Client: The target is a DUF4625 domain-containing protein from Bacteroidaceae.

Target sequence: MKNIGFILMICMMTLVQVSCDNEDPRQMSVTSDMFLQITNRKVKVSNDGKYYILTECINETTKAFQVQNIFIVDLEEDAAKVAELNVEYVLVGGVGQKTDYRPANGENGDAYYMLKITELKSAD

Starting binder: NEELKKYKERVEKVMGEGLSREDVLEAVIEIGKLYAESLIEQGEEFSEFEKLLFEKIMEKEKNIEKVENFEISAMLTNLGDFLDQRLNQ

Co-folded model of the target and the binder:
Amino acid sequence: MKNIGFILMICMMTLVQVSCDNEDPRQMSVTSDMFLQITNRKVKVSNDGKYYILTECINETTKAFQVQNIFIVDLEEDAAKVAELNVEYVLVGGVGQKTDYRPANGENGDAYYMLKITELKSAD
Amino acid sequence: NEELKKYKERVEKVMGEGLSREDVLEAVIEIGKLYAESLIEQGEEFSEFEKLLFEKIMEKEKNIEKVENFEISAMLTNLGDFLDQRLNQ
């Protein structure tokens, strides 16, 4: 079913990305399976014109090096929930899988995850 | 659960210090192994995400030079959060 088809699609996308030496995306697919489980995480809501973007407000775990976690809302049903709340900050829980997708205004040190949301509520 | 508390304190120390990325990665690997061993000694089962984290740590240890900053940050963050969940149950 659906889960098997989704997994195969990810694998095929990885294979396609290895196809060109000039872009040498070299080993980008090697790191594409990293995950991040988050709970009760305060994030700022924005939209880049195509996706809802949830940007982590505090990242003290990277004092040795700078990493800012940026979550892209993966499922349309999750995006609808974010839109319905219509707030600037939320507390979110879910599982993020690393992605090579980058918004146009991305910065160095940003780490992008396709997030499937399991918990969502307004942050006061 | 004094051992898990020690590991959480080590995670917090690693986060707060100005260690090199290589030293942070070495600590993540060591803490991850000690954490997994402690759970086994206590007869505890791994959660699904703990198992994935431990597998990832062992995988990345084999190729330390190719581990990226976001991977180190993710493993360290997952370690801290999973330890918190065990300690606050």

Consultant: Every structure and outcome here is a computed prediction, not a measurement.

Client: Does G16D with A74L weaken or strengthen the binder's association with the target?

Consultant: It is predicted to weaken it greatly. Binder position 16 loses a faint contact with target K63. L74 still meets target M34, as alanine does, but binder F70 no longer does, so the larger leucine may crowd that spot. The starting design remains our template, the best so far.

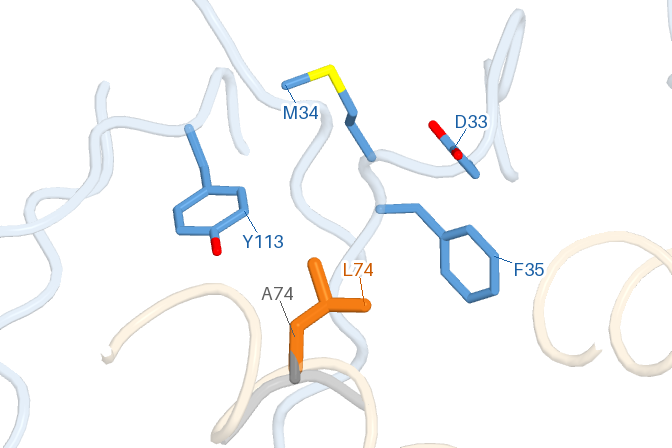
A74L near target D33, M34, F35 and Y113, with the old binder overlaid on the new pose: old side chain gray, new orange, target residues blue. In every panel, a dashed line is a polar contact in that particular model; only those that persist from model to model count as bonds in the text.

Client: Would F49M, E71K, S73E and F82L hurt how this binder sticks?

Consultant: Yes, they're predicted to hurt badly. In the template, these positions touch target M34, F35, Q37, V67 and V95. The new design has no reliable placement, so I can't separate the altered charges from the lost rings.

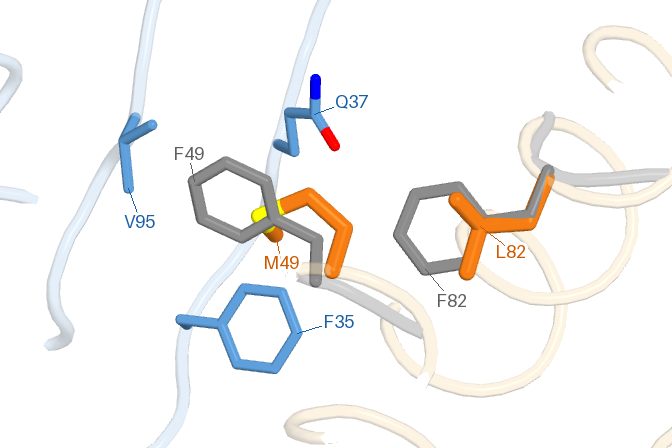
F49M and F82L on the template's pose, near target F35, Q37 and V95.

Client: Would K56N with F82V bind less well than the template?

Consultant: Yes, far less well in the prediction. Binder K56 rests on target M34 and forms a salt bridge with D33, whereas asparagine only grazes D33 and F35. Valine at binder 82 loses target Q37, and binder N69 leaves target F65. Both replacements may offer too little nonpolar surface.

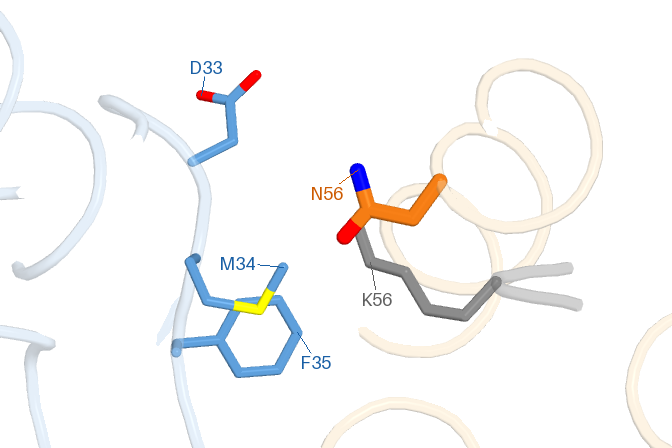
K56N beside target D33, M34 and F35.

Client: How do R21K and L52Y alter the way the binder recognises the target?

Consultant: Predicted recognition worsens. Binder position 21 keeps target F65, and 52 keeps target F35. Hydrogen bonds even appear from binder Y52 and M15 to the target backbone at D33 and K63, respectively, so the contacts don't explain the decline.

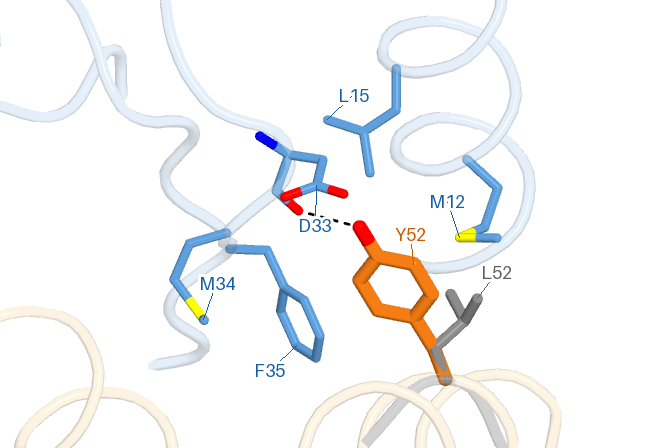
L52Y near target M12, L15, D33, M34 and F35, with the old binder overlaid on the new pose.

Client: Do E17Y, R21F, F49L and F70L make this a better binder?

Consultant: No, a much worse one is predicted, with no dependable pose. In the template, binder E17 skims target K63, R21 meets F65, F49 covers F35, Q37 and V95, and F70 lies against M34, K98 and A111. Any of these changes could contribute.

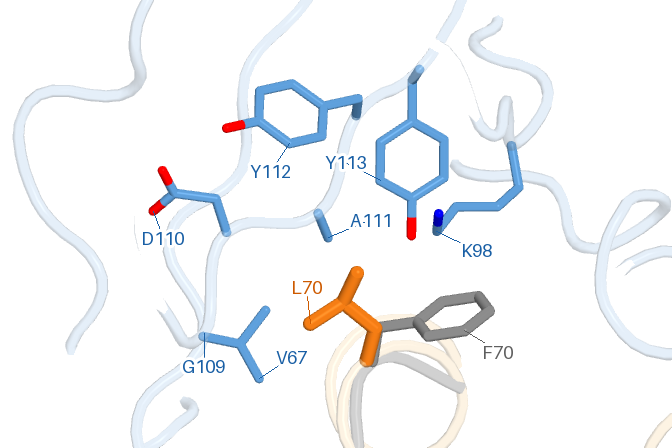
F70L on the template's pose, near target V67, K98, G109, D110, A111, Y112 and Y113.

Client: Would you expect E71R and N78H to help the binder engage?

Consultant: No, I'd expect them to hinder it severely, and the pose is uncertain. The template's E71 touches target M34, while its N78 hydrogen-bonds to the target backbone at F35 and Q37. An amide can both donate and accept hydrogen bonds, in a geometry histidine may not reproduce, though the charge reversal could also matter.

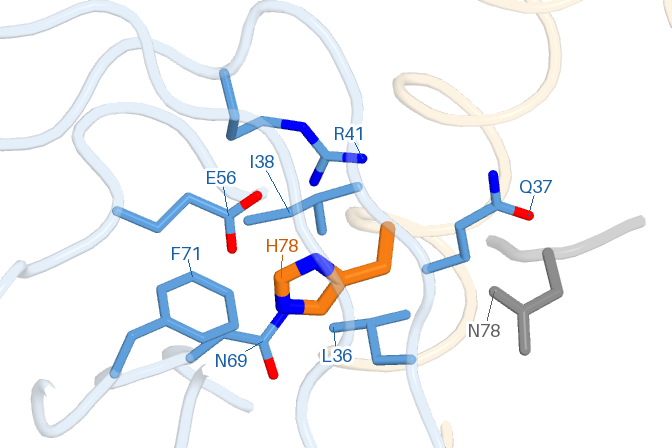
N78H on the template's pose, near target L36, Q37, I38, R41, E56, N69 and F71.

Client: Do E17D, K56R, F70M and E71M weaken or strengthen the association?

Consultant: They weaken the modelled association sharply, leaving no trustworthy pose. Binder K56, F70 and E71 all touch target M34 in the template, so reshaping them together may disrupt the fit around that methionine.

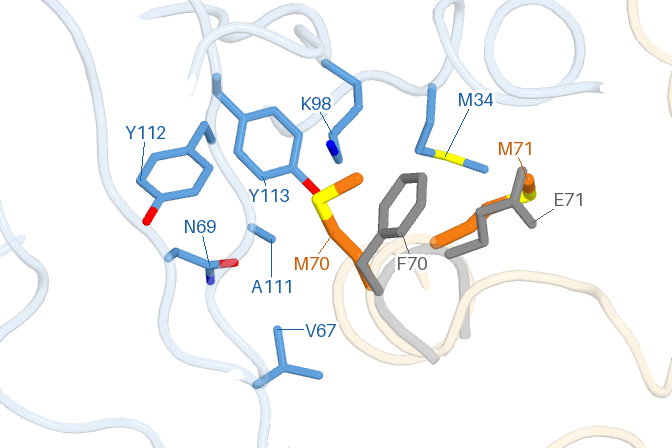
F70M and E71M on the template's pose, near target M34, V67, N69, K98, A111, Y112 and Y113.

Client: Would F49L alone bind less well than the template?

Consultant: No, it is predicted to bind better. Leucine, in the binder's third helix, keeps target F35 but gives up Q37 and V95, while binder L53 now reaches F35. Perhaps the smaller hydrophobic side chain lets the helix settle around that ring. A useful change can thus hide in a poor combination, as this one does in the earlier design. F49L joins the template.

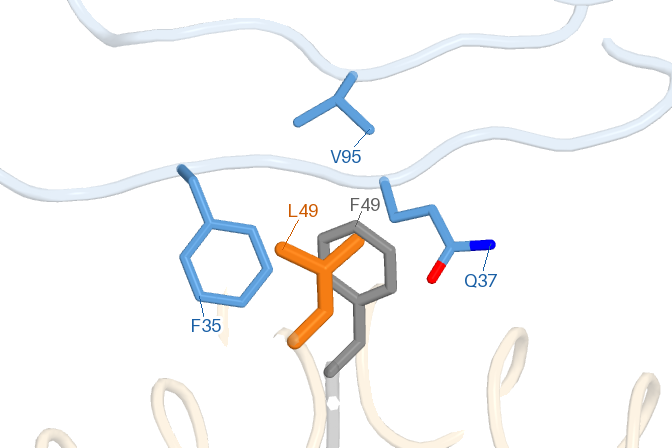
F49L beside target F35, Q37 and V95.

Client: How do G16W, G18Y, L49Y and I72Q alter recognition?

Consultant: Computed recognition becomes much worse, without a credible pose. In the template, binder G16 makes a backbone hydrogen bond with target K63, G18 brushes K63, L49 meets F35 and I72 meets F65. Added rings may crowd the interface, and polar glutamine may suit F65 poorly.

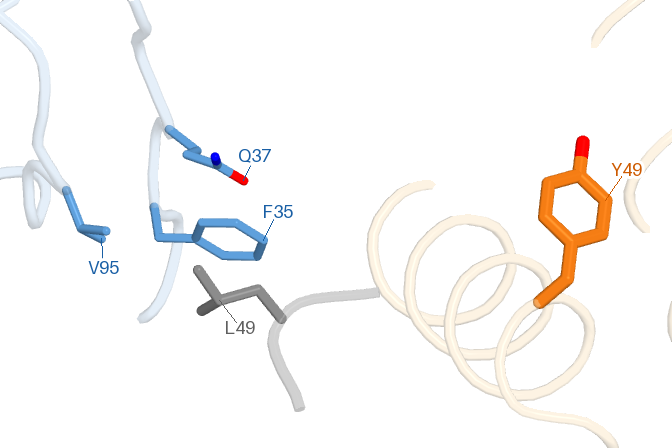
L49Y on the template's pose, near target F35, Q37 and V95.

Client: Would E71K and S73H hurt how it sticks?

Consultant: Yes, a large loss is predicted, and placement becomes unreliable. The template's S73 hydrogen-bonds to target T61 and nestles against V67, where histidine may not fit. Binder E71, beside target M34, also reverses charge, so the cause is unresolved.

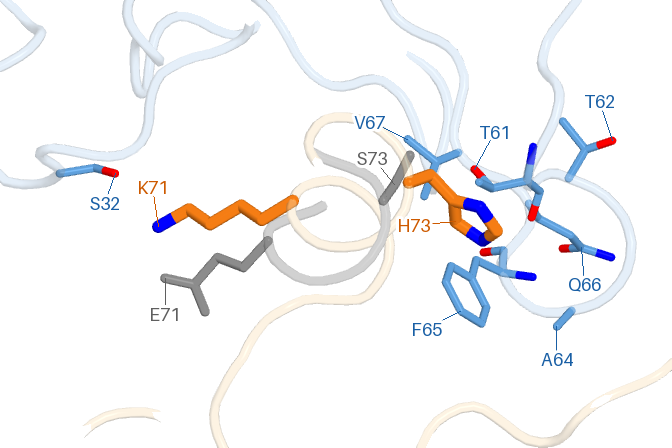
S73H and E71K on the template's pose, near target S32, T61, T62, A64, F65, Q66 and V67.

Client: Do R21F, L53A, I72T and S73R make a better binder?

Consultant: No, a far worse one by prediction, with no clear pose. The template's R21 and I72 contact target F65, its L53 meets F35, and its S73 bonds to T61. Alanine and threonine plausibly leave those rings less covered, while arginine needs much more room than serine.

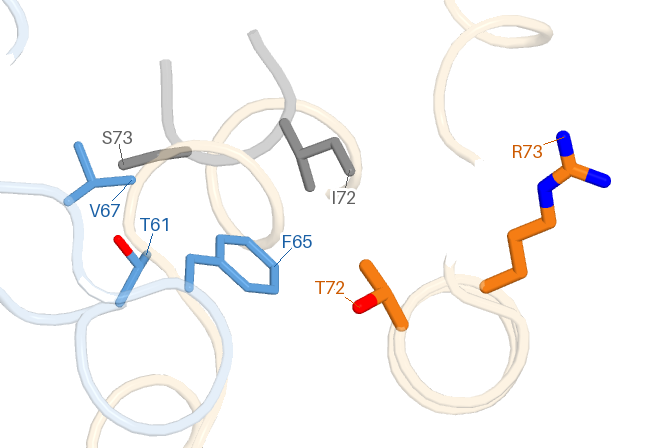
S73R and I72T on the template's pose, near target T61, F65 and V67.

Client: Would you expect F82M to help engagement?

Consultant: No, predicted engagement seems about the same. Methionine keeps target F35 and drops Q37, suggesting that a flexible hydrophobic chain can stand in for this ring. The template keeps F82.

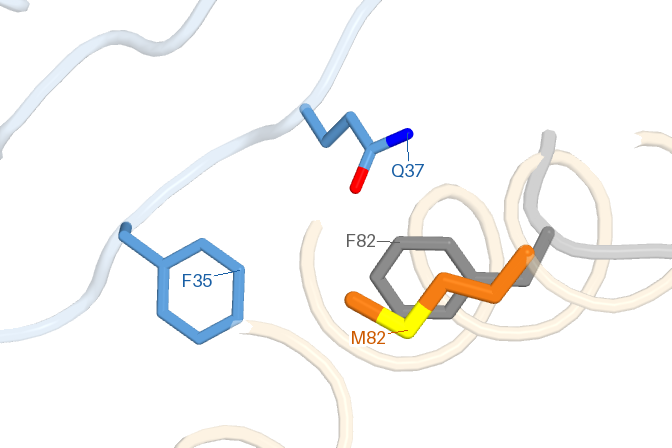
F82M beside target F35 and Q37.

Client: Do L19Y, L49V, F70Q and D81K weaken or strengthen the association?

Consultant: They are expected to weaken it greatly, and no convincing pose emerges. The template's L19 and D81 only brush the target, whereas its L49 meets target F35 and its F70 meets M34, K98 and A111. Reduced hydrophobic packing at those two positions is one possible cause.

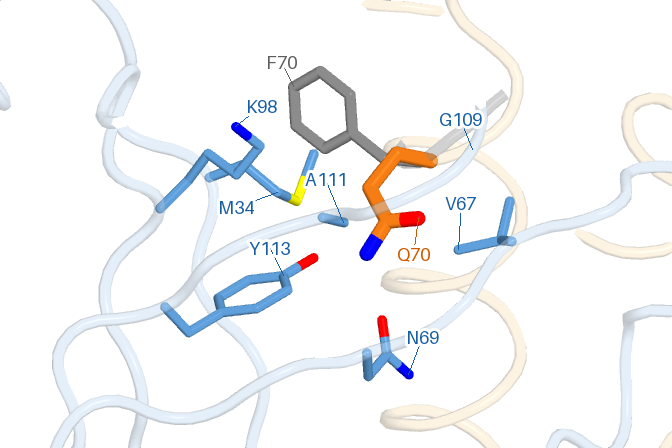
F70Q on the template's pose, near target M34, V67, N69, K98, G109, A111 and Y113.

Client: Would F70Y and T77Q hurt how it sticks?

Consultant: No, they're actually predicted to help. Both lie in the binder's fourth helix. Tyrosine preserves the ring and its contacts with target M34, K98 and A111. Glutamine keeps target L36 and adds a hydrogen bond to R41, plausibly because it reaches farther than threonine. The pose shifts, and binder L49 gains target V95. Neither change can take sole credit, and both enter the template.

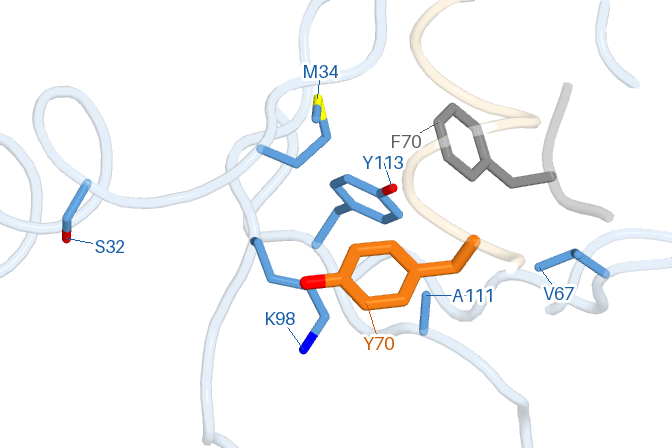
F70Y beside target S32, M34, V67, K98, A111 and Y113.

Client: Would L53V bind less well than this template?

Consultant: Yes, it is modelled to bind less well. Binder L53 touches target F35, and valine, one carbon shorter, apparently can't reach it. Binder L49 picks up target Q37, seemingly without compensating. Leucine stays.

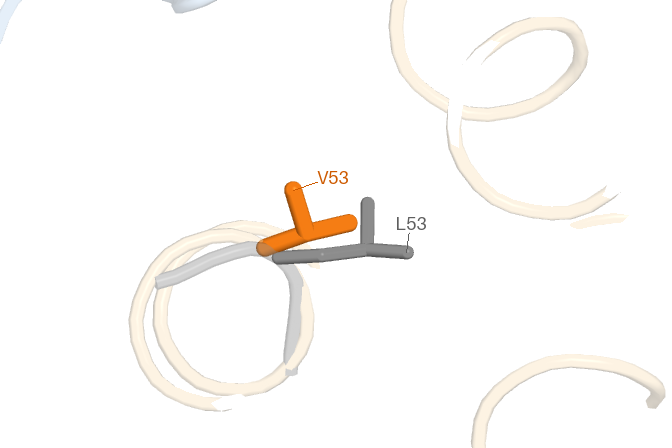
L53V with the old binder overlaid on the new pose, and no target residue near enough to draw.

Client: How do G16S, K56I, N69D and D81T alter recognition?

Consultant: Predicted recognition improves. Binder S16 makes a backbone hydrogen bond with target K63, which glycine lacks in this template. Binder I56 gives up lysine's bond to the backbone of target S32 but covers F35 as well as M34, probably a good hydrophobic match. Binder D69 and T81 turn glancing contacts into packing against target F65 and Q37, respectively.

Elsewhere, binder M15 gains target T61, binder E37 gains target I4, binder V24 moves from target F65 to T62, and binder F82 loses target Q37. The changes carry forward together, their individual contributions unknown.

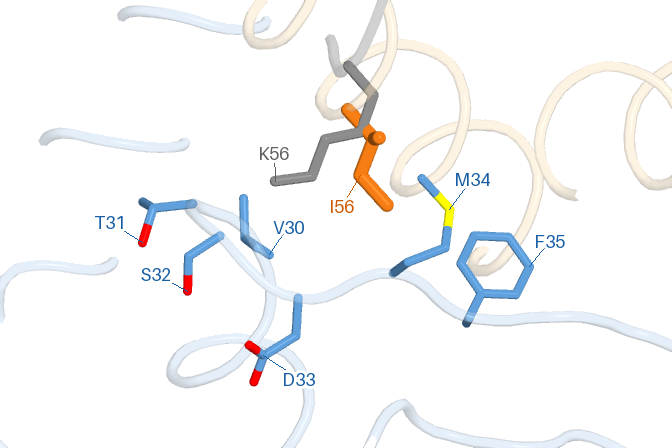
K56I beside target V30, T31, S32, D33, M34 and F35.

Client: Which design is best overall?

Consultant: The one combining G16S, F49L, K56I, N69D, F70Y, T77Q and D81T. It is predicted to bind far better than the start, with a confidently modelled interface.

Final sequence: NEELKKYKERVEKVMSEGLSREDVLEAVIEIGKLYAESLIEQGEEFSELEKLLFEIIMEKEKNIEKVEDYEISAMLQNLGTFLDQRLNQ

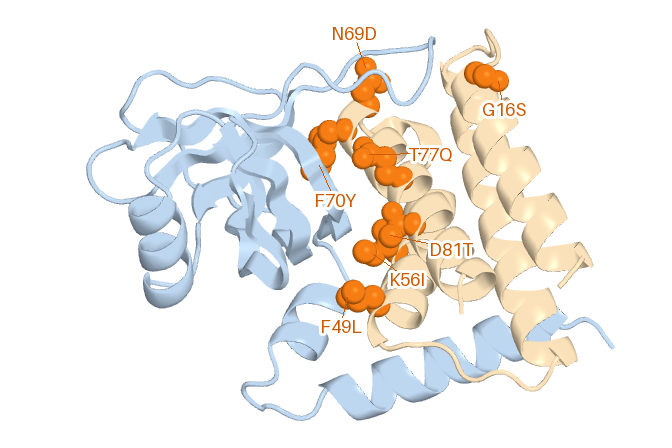
The final complex, with the target pale blue, the binder pale orange and side chains that differ from the start as orange spheres.

Client: So what does this target want from a binder?

Consultant: The predictions favor hydrophobic cover for target M34 and F35. On the binder, that means leucines at 49, 52 and 53, isoleucine at 56, an aromatic ring at 70, small alanine at 74, and phenylalanine or methionine at 82. Target F65 is met by binder R21, D69 and nonpolar I72.

They also favor well-placed hydrogen bonds: from binder N78 to the target backbone at F35 and Q37, from small binder S73 to target T61, and from the longer binder Q77 to target R41, N59 and T61.

They disfavor shortening binder L53. Designs that enlarge binder 73 or 74, remove the ring at 70, make 72 polar, or replace E71 or N78 also fare much worse, though those warnings are less certain because each comes from combined changes.